# Fitting a minibinder to a Prevotella pyrophosphokinase

The surface this binder covers is formed by two helices and their neighboring loops. Leucine, isoleucine and tyrosine side chains make a hydrophobic patch, accompanied by charged residues and exposed backbone. It belongs to 2-amino-4-hydroxy-6-hydroxymethyldihydropteridine pyrophosphokinase, a folate biosynthesis enzyme from Prevotella.

Target: MKVIITLGSNYNQEENIRKAKERLKELFPNICFSEQKWTEPIGIVSDRFLNCIATFETSYPQAIIERYFKQIETELGDSHENHKNGLVRIDIDLIKYGNKTIRDIIWL

Starting binder, 72 residues: SISPEELERKRREVNALSDRLVARADAIAERTGSGTPTRAKRGMLRLLGAVDDPDDKLAVLRAFERQLRGME

Folding the sequences together gives this model.
Amino acid sequence: MKVIITLGSNYNQEENIRKAKERLKELFPNICFSEQKWTEPIGIVSDRFLNCIATFETSYPQAIIERYFKQIETELGDSHENHKNGLVRIDIDLIKYGNKTIRDIIWL
Amino acid sequence: SISPEELERKRREVNALSDRLVARADAIAERTGSGTPTRAKRGMLRLLGAVDDPDDKLAVLRAFERQLRGME
């Protein structure tokens, strides 16, 4: 299955994106990352977001890779309280899984 | 819903499949000189530890097996 995801961070942005990339490379060794792009926050008051797009192929089912993404987010210190306060250490969103589009990329 | 005997059988299946696939990943890494199977194994083991249900564990392991076939 071909997969498209986004990474985003508005706190300690470069380090948290780097850590997420390292964890993603473990399970998805063929993953490719786009250039990183700074954007202004949408709908919250926060520091700027650093974003990128990533693509890979996987044999893992969608539900399983989403659990892996949640595991990475938790390991990097995200919580309900952080997100409530507009703090996003790392956000990993599933965009496309095979031929199924899940989300649009809002910062393009 | 699941009997204790069925649960134990599934747990044995998980353990046996995990042991075989860990050994297979290690063998691929040694044969090829590549760190890729070792890193994929580490990622798989972290994911395996994050799911509780034996059927979810088997799904992780079967997906990892497919991944290893692509590395051979």
């Amino acid at each position: 299955m071909k997969v498209i995801i986004t990474l985003g961070s508005n706190y300690n942005q470069e380090e948290n994106i780097r850590k997420a990339k390292e964890r993603l490379k473990e399970l998805f060794p063929n993953i490719c990352f786009s250039e990183q792009k700074w954007t202004e926050p949408i709908g919250i008051v926060s520091d700027r977001f650093l974003n990128c797009i990533a693509t890979f192929e996987t044999s893992y089912p969608q539900a399983i890779i989403e659990r892996y993404f949640k595991q990475i987010e938790t390991e990097l210190g995200d919580s309900h309280e952080n997100h409530k306060n507009g703090l996003v250490r790392i956000d990993i969103d599933l965009i496309k899984y095979g031929n199924k589009t899940i989300r649009d990329i809002i910062w393009l | 819903s699941i009997s204790p005997e069925e649960l134990e059988r599934k747990r044995r299946e998980v353990n046996a499949l995990s042991d075989r696939l860990v050994a297979r990943a290690d063998a691929i890494a040694e044969r090829t000189g590549s760190g890729t199977p070792t890193r994929a194994k580490r990622g798989m083991l972290r994911l395996l530890g994050a799911v509780d249900d034996p059927d979810d564990k088997l799904a992780v392991l079967r997906a990892f097996e497919r991944q290893l076939r692509g590395m051979e």

Every complex here is modeled, so structures and binding outcomes alike are predictions rather than measurements. Each mutant is made from, and compared with, the current lead, initially the starting binder. Mutated positions always belong to the binder.

## Where the second and third helices meet the target

R39H/A50L changes two residues in the binder's second helix that graze target E26 and Q71, respectively. It is predicted to weaken binding. L50 rests against target Q71 and makes a backbone hydrogen bond to target R67, but binder R46 and A63 lose their backbone hydrogen bonds across the interface. Those losses may outweigh the gains.

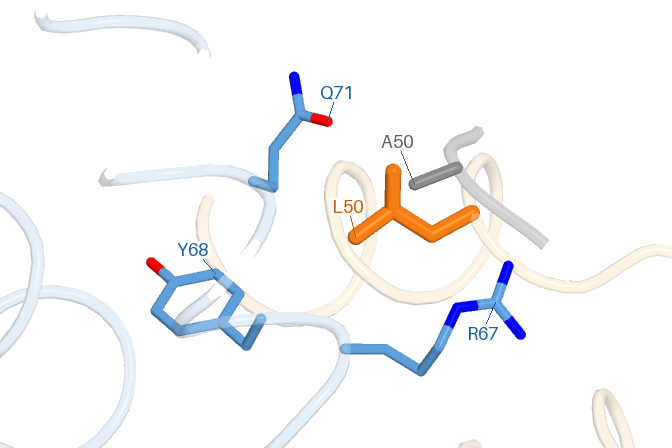
A50L beside target R67, Y68 and Q71, with the old side chain gray, the new one orange and target residues blue. Each close-up shows one of several predicted models, with close polar atoms joined by dashes; the discussion ignores those that don't recur across predictions.

L47S/Q67V replaces a second-helix leucine nestled against target Y60, I64 and Y68, and a third-helix glutamine that hydrogen-bonds to the backbone of target L27. Predicted binding weakens sharply, and no reliable binding arrangement emerges. Serine offers little hydrophobic surface and valine's side chain cannot hydrogen-bond, so either could be responsible.

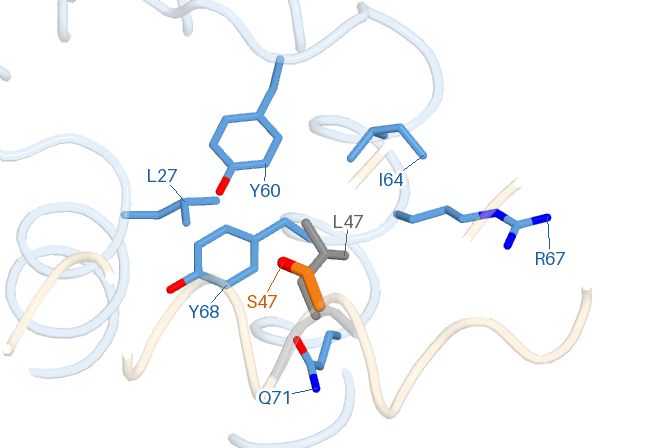
L47S overlaid on the lead's pose, near target Y60, I64 and Y68.

In the third helix, D56T/A63L alters an aspartate that brushes target I64, and an alanine that lies against target Y60 with a backbone hydrogen bond to target S59. The pair is predicted to weaken binding greatly, leaving the binder's placement uncertain. Leucine may be too large to sit so near this loop.

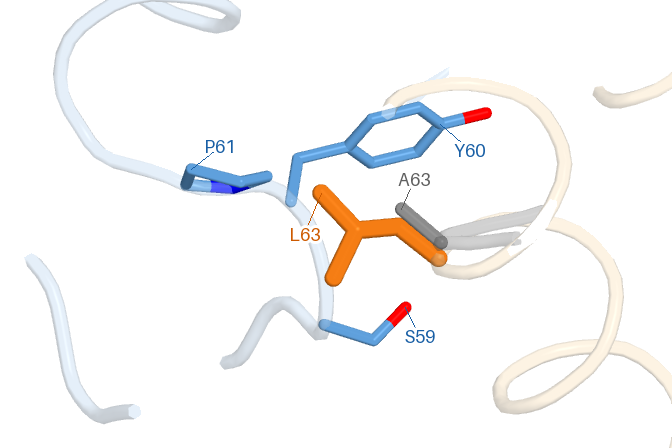
A63L overlaid on the lead's pose, near target S59, Y60 and P61.

D56R/Q67F reverses the charge next to target I64 and replaces the amide bonded to target L27's backbone. Modeled binding is much weaker, with no dependable pose. Arginine could be repelled by nearby target R67, while phenylalanine gives up a hydrogen bond.

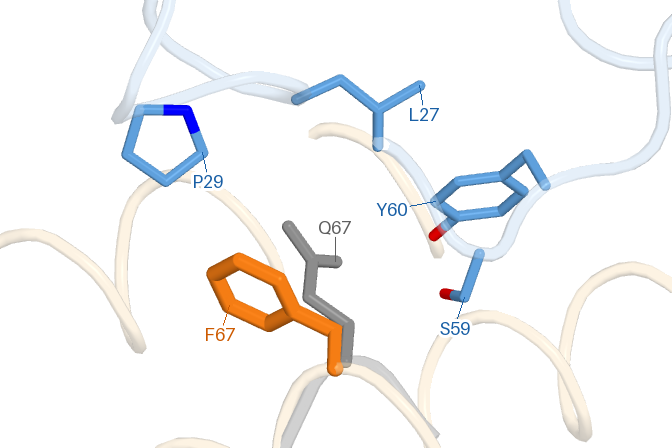
Q67F superimposed on the lead, with target L27, P29, S59 and Y60.

G43W/R46Y puts two aromatics into the second helix. G43 skims target E26, L27 and Y68. R46 forms a salt bridge with target E26, makes a backbone hydrogen bond to target Q71, and leans on target R23 despite their like charges. The mutant is predicted to weaken binding severely and has no convincing placement. Crowding at 43 and loss of the salt bridge are both plausible causes.

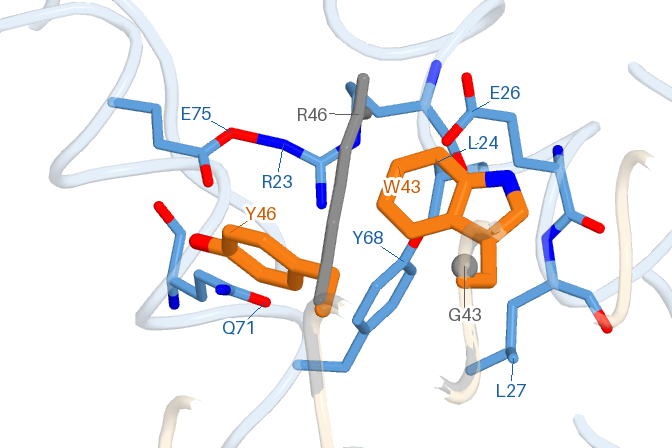
G43W/R46Y overlaid on the lead's pose, among target R23, E26, L27 and Y68.

R39K/V51D changes the arginine near target E26 and a loop valine in faint contact with target R67. Binding is predicted to weaken. K39 grazes target K25, E26 and L27, and D51 gains a salt bridge with target R67, but binder L47 loses its packing against target I64. The ion pair may not repay that lost hydrophobic contact.

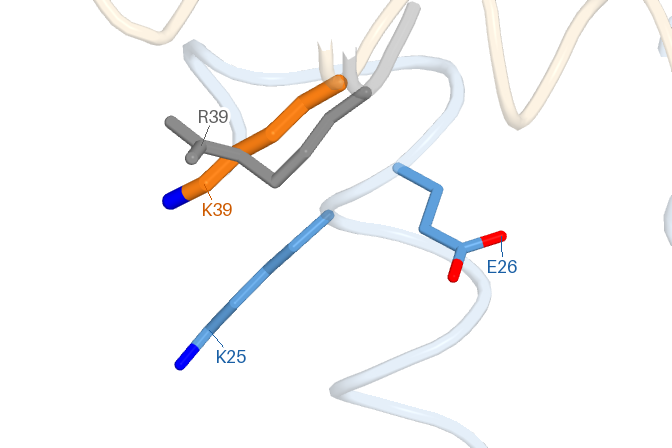
R39K beside target K25 and E26.

F64L/Q67M swaps a third-helix phenylalanine at the fringe of target Y60 and the glutamine bonded to target L27. Predicted binding falls steeply, and the pose becomes uncertain. Methionine approximates glutamine's size without its amide, hinting that polarity matters, though losing F64 could also disturb the binder's fold.

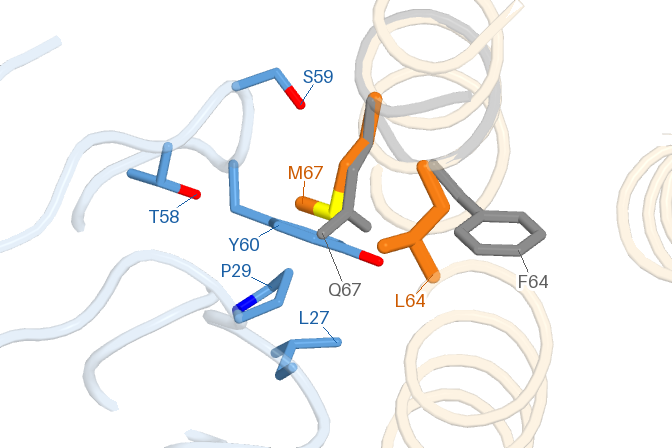
F64L/Q67M superimposed on the lead, near target L27, S59 and Y60.

## Around target I64 and R67

V51L/V60A lengthens the loop residue that just reaches target R67 and shortens a third-helix residue resting on target I64. It is predicted to strengthen binding and becomes the current lead. L51 now packs against both target residues, while A60 only brushes target Y60 and I64. The loop seems to take over packing from the helix, although neither mutation is tested alone.

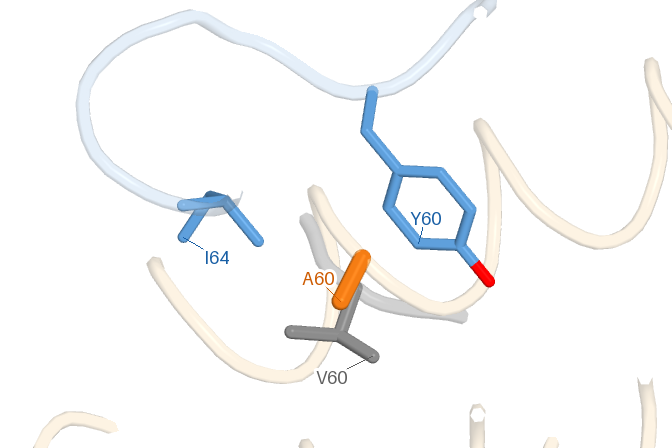
V60A beside target Y60 and I64.

D56E/A63S extends the aspartate, which now lies against target I64, and adds a hydroxyl to the alanine beside target S59 and Y60. Computed binding weakens. Yet E56 forms a salt bridge with target R67, and S63 adds a hydrogen bond to target S59's backbone. These contacts do not explain the result, though stripping water from polar groups may carry a cost.

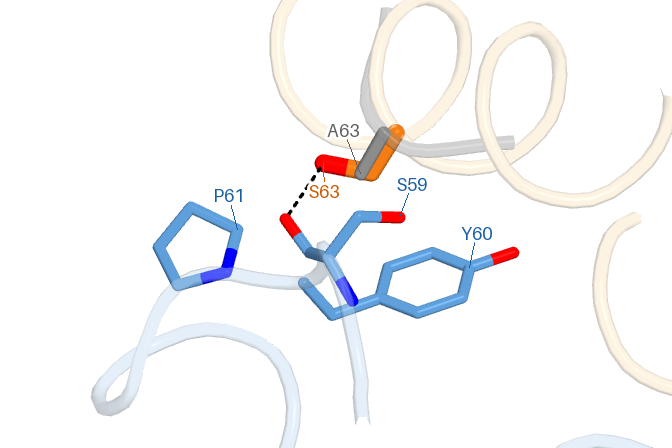
A63S beside target S59, Y60 and P61.

I28L/L51I changes a first-helix residue with no lasting target contact and the leucine covering target I64 and R67. The exchange is predicted to weaken binding. L28 stays out of contact, I51 scarcely reaches either partner, and binder A50 loses a backbone hydrogen bond to target R67. Branching nearer the backbone probably suits position 51 less well.

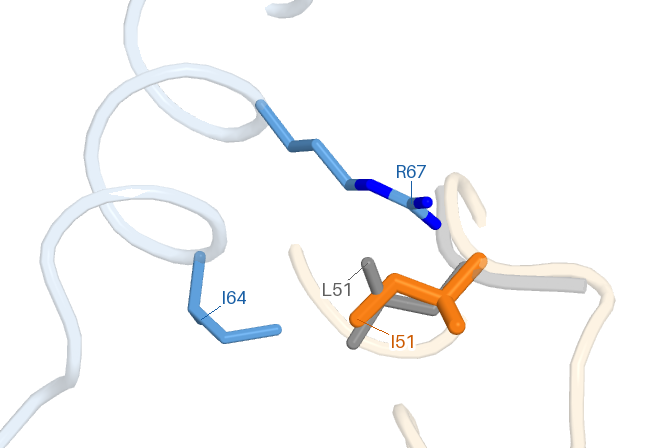
L51I beside target I64 and R67.

## Around target E26 and the S59 loop

G43K/R46E replaces the glycine near target E26, L27 and Y68, and the arginine that now pairs with target E26 and E75. A large weakening of binding is predicted, with no trustworthy pose. Glutamate would face acidic residues, and lysine may not fit where glycine does.

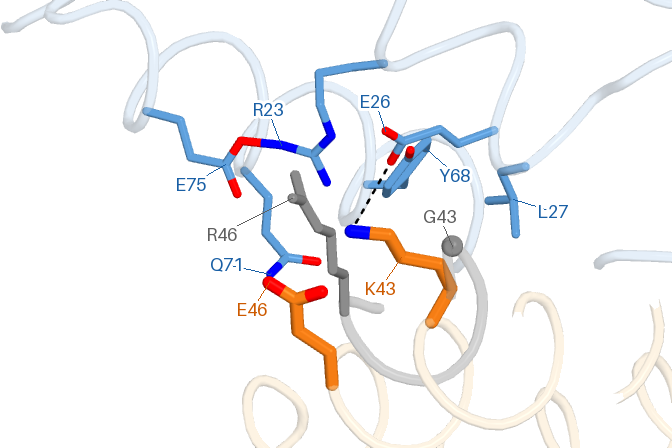
G43K/R46E with target R23, E26, Y68 and E75.

G43P/R66H changes the same glycine and a third-helix arginine that grazes target S59. This mutant is predicted to weaken binding. P43 presses against target E26, L27 and Y68, and H66 against target S59. However, target E26 loses its backbone hydrogen bond with binder A40 and its salt bridge with binder R46. Proline may distort the helix that presents them.

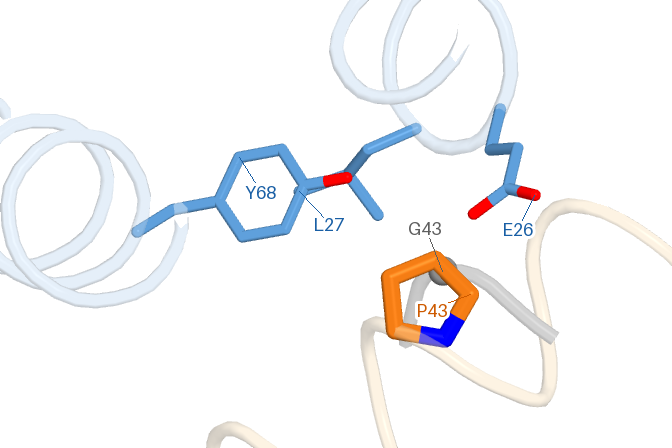
G43P beside target E26, L27 and Y68.

A40L/R42K alters two second-helix neighbors of target E26: A40 bonds to it backbone to backbone, and R42 touches it lightly. Predicted binding is far weaker. L40 instead contacts target L27 and P29, K42 has no steady partner, and binder Q67 gains a hydrogen bond to target Y60. The bulkier leucine may shift the helix's seating.

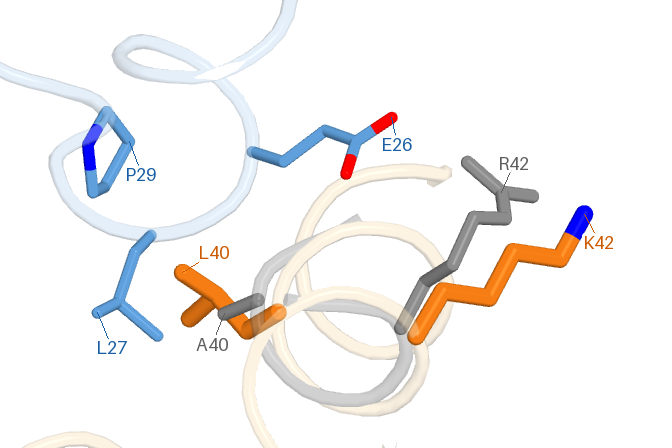
A40L/R42K beside target E26, L27 and P29.

A40S/Q67E changes the residues hydrogen-bonded to the backbones of target E26 and L27, respectively. The pair is predicted to strengthen binding, and both mutations join the current lead. S40 only skims those residues, while E67 hydrogen-bonds to target S59's side chain and backbone and packs against target S59 and Y60. This may outweigh binder A63's lost backbone bond to S59, though a contribution from S40 cannot be excluded.

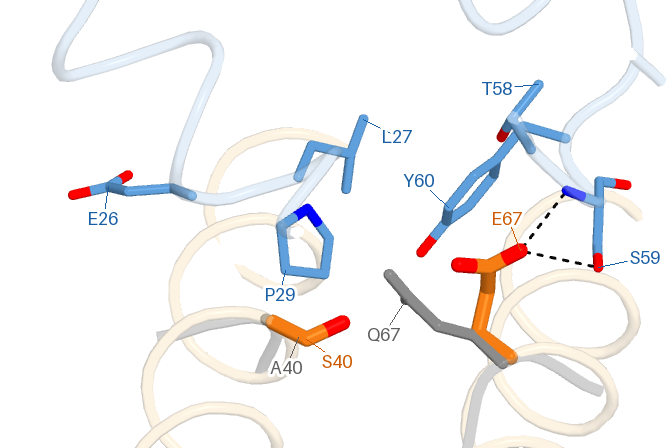
A40S/Q67E with target E26, L27, S59 and Y60.

## The binder's loop and its flanking helices

M44Y/L51Q replaces a second-helix methionine lightly touching target L27 and Y60, and the leucine against target I64 and R67. Modeled binding weakens greatly, and the binder has no clear placement. Glutamine may suit the hydrophobic contact poorly, or tyrosine may crowd the interface.

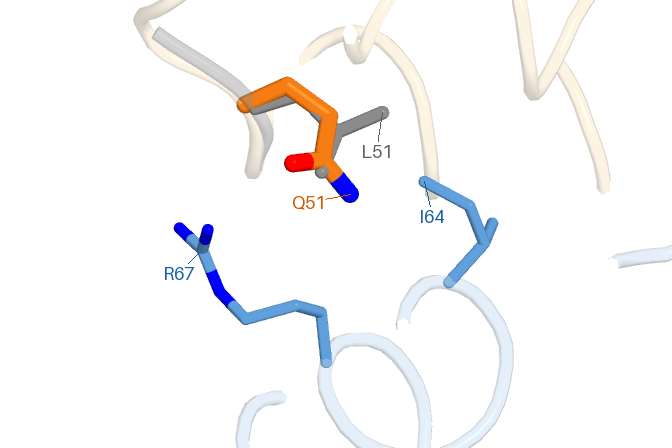
L51Q overlaid on the lead's pose, near target I64 and R67.

L51F/A63N enlarges that leucine and the alanine tucked against target S59 and Y60. It is predicted to weaken binding markedly, without a reliable pose. Phenylalanine preserves hydrophobic character, so size or shape at either site is a likely problem.

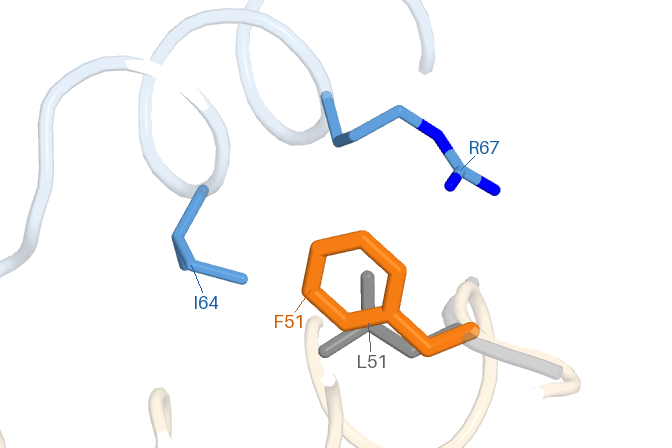
L51F superimposed on the lead, beside target I64 and R67.

M44L/L51D puts a branched side chain at the methionine's position near target L27 and Y60, and a charge where leucine meets target I64 and R67. Predicted binding drops heavily. No dependable pose shows whether the earlier D51 salt bridge returns, but aspartate probably sacrifices leucine's packing.

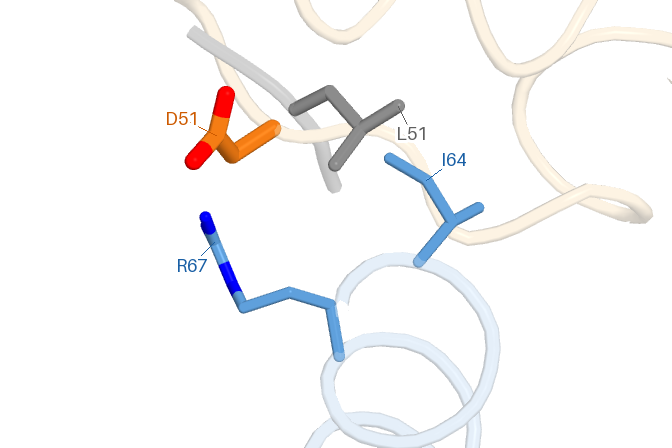
L51D overlaid on the lead's pose, near target I64 and R67.

R39Y/G43K changes two residues that brush target E26, with the glycine also near target L27 and Y68. Binding is expected to weaken drastically, and the placement is unresolved. Binder R46 is retained this time, adding to the suspicion that position 43 has little room.

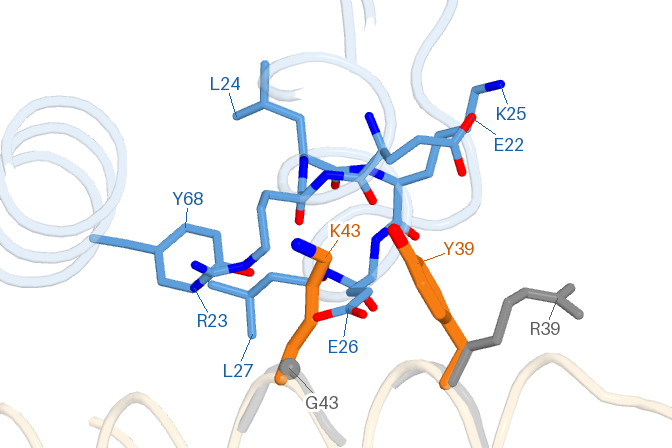
R39Y/G43K superimposed on the lead, near target K25, E26, L27 and Y68.

L51D/A63F replaces the leucine on target I64 and R67 and the alanine on target S59 and Y60. The combination is predicted to weaken binding substantially and yields no credible pose. It may strip packing from one site while overfilling the other.

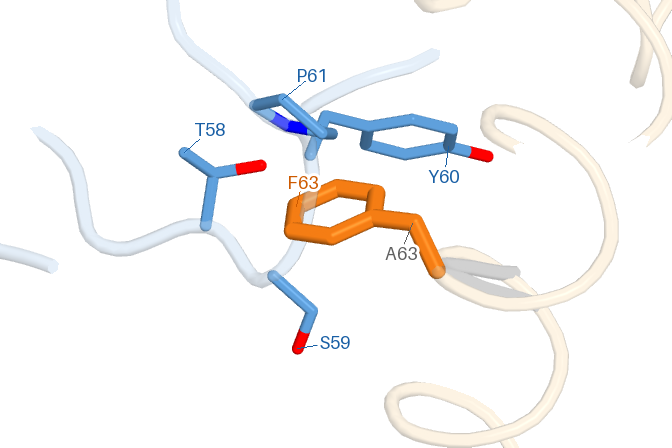
A63F overlaid on the lead's pose, near target T58, S59, Y60 and P61.

## The whole interface

The best design carries A40S/V51L/V60A/Q67E. It has a confidently modeled interface and is predicted to bind far more strongly than the starting binder.

Final binder: SISPEELERKRREVNALSDRLVARADAIAERTGSGTPTRSKRGMLRLLGALDDPDDKLAALRAFERELRGME

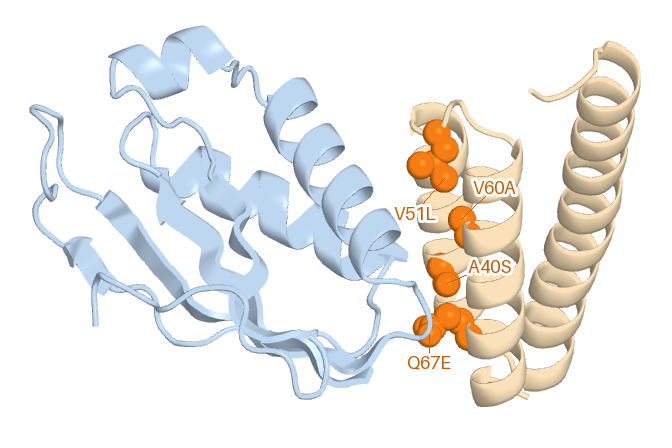
The final complex, with the target pale blue, the binder pale orange and side chains changed from the start as orange spheres.

Because mutations come in pairs, preferences at single positions remain inferences. The predictions favor a hydrophobic center, with binder L47 against target Y60, I64 and Y68, and binder L51 against target I64 and R67, accompanied by alanine at binder position 60. Around it, they favor polar anchors: binder R46 paired with target E26, and binder E67 hydrogen-bonded to target S59.

Where the binder's helices approach closely, the predictions favor small residues: serine or alanine at 40, glycine at 43 and alanine at 63. They argue against bulk at those sites, hydrophobic replacements at binder position 67, and trading leucine packing for polar contacts, however attractive a new salt bridge looks.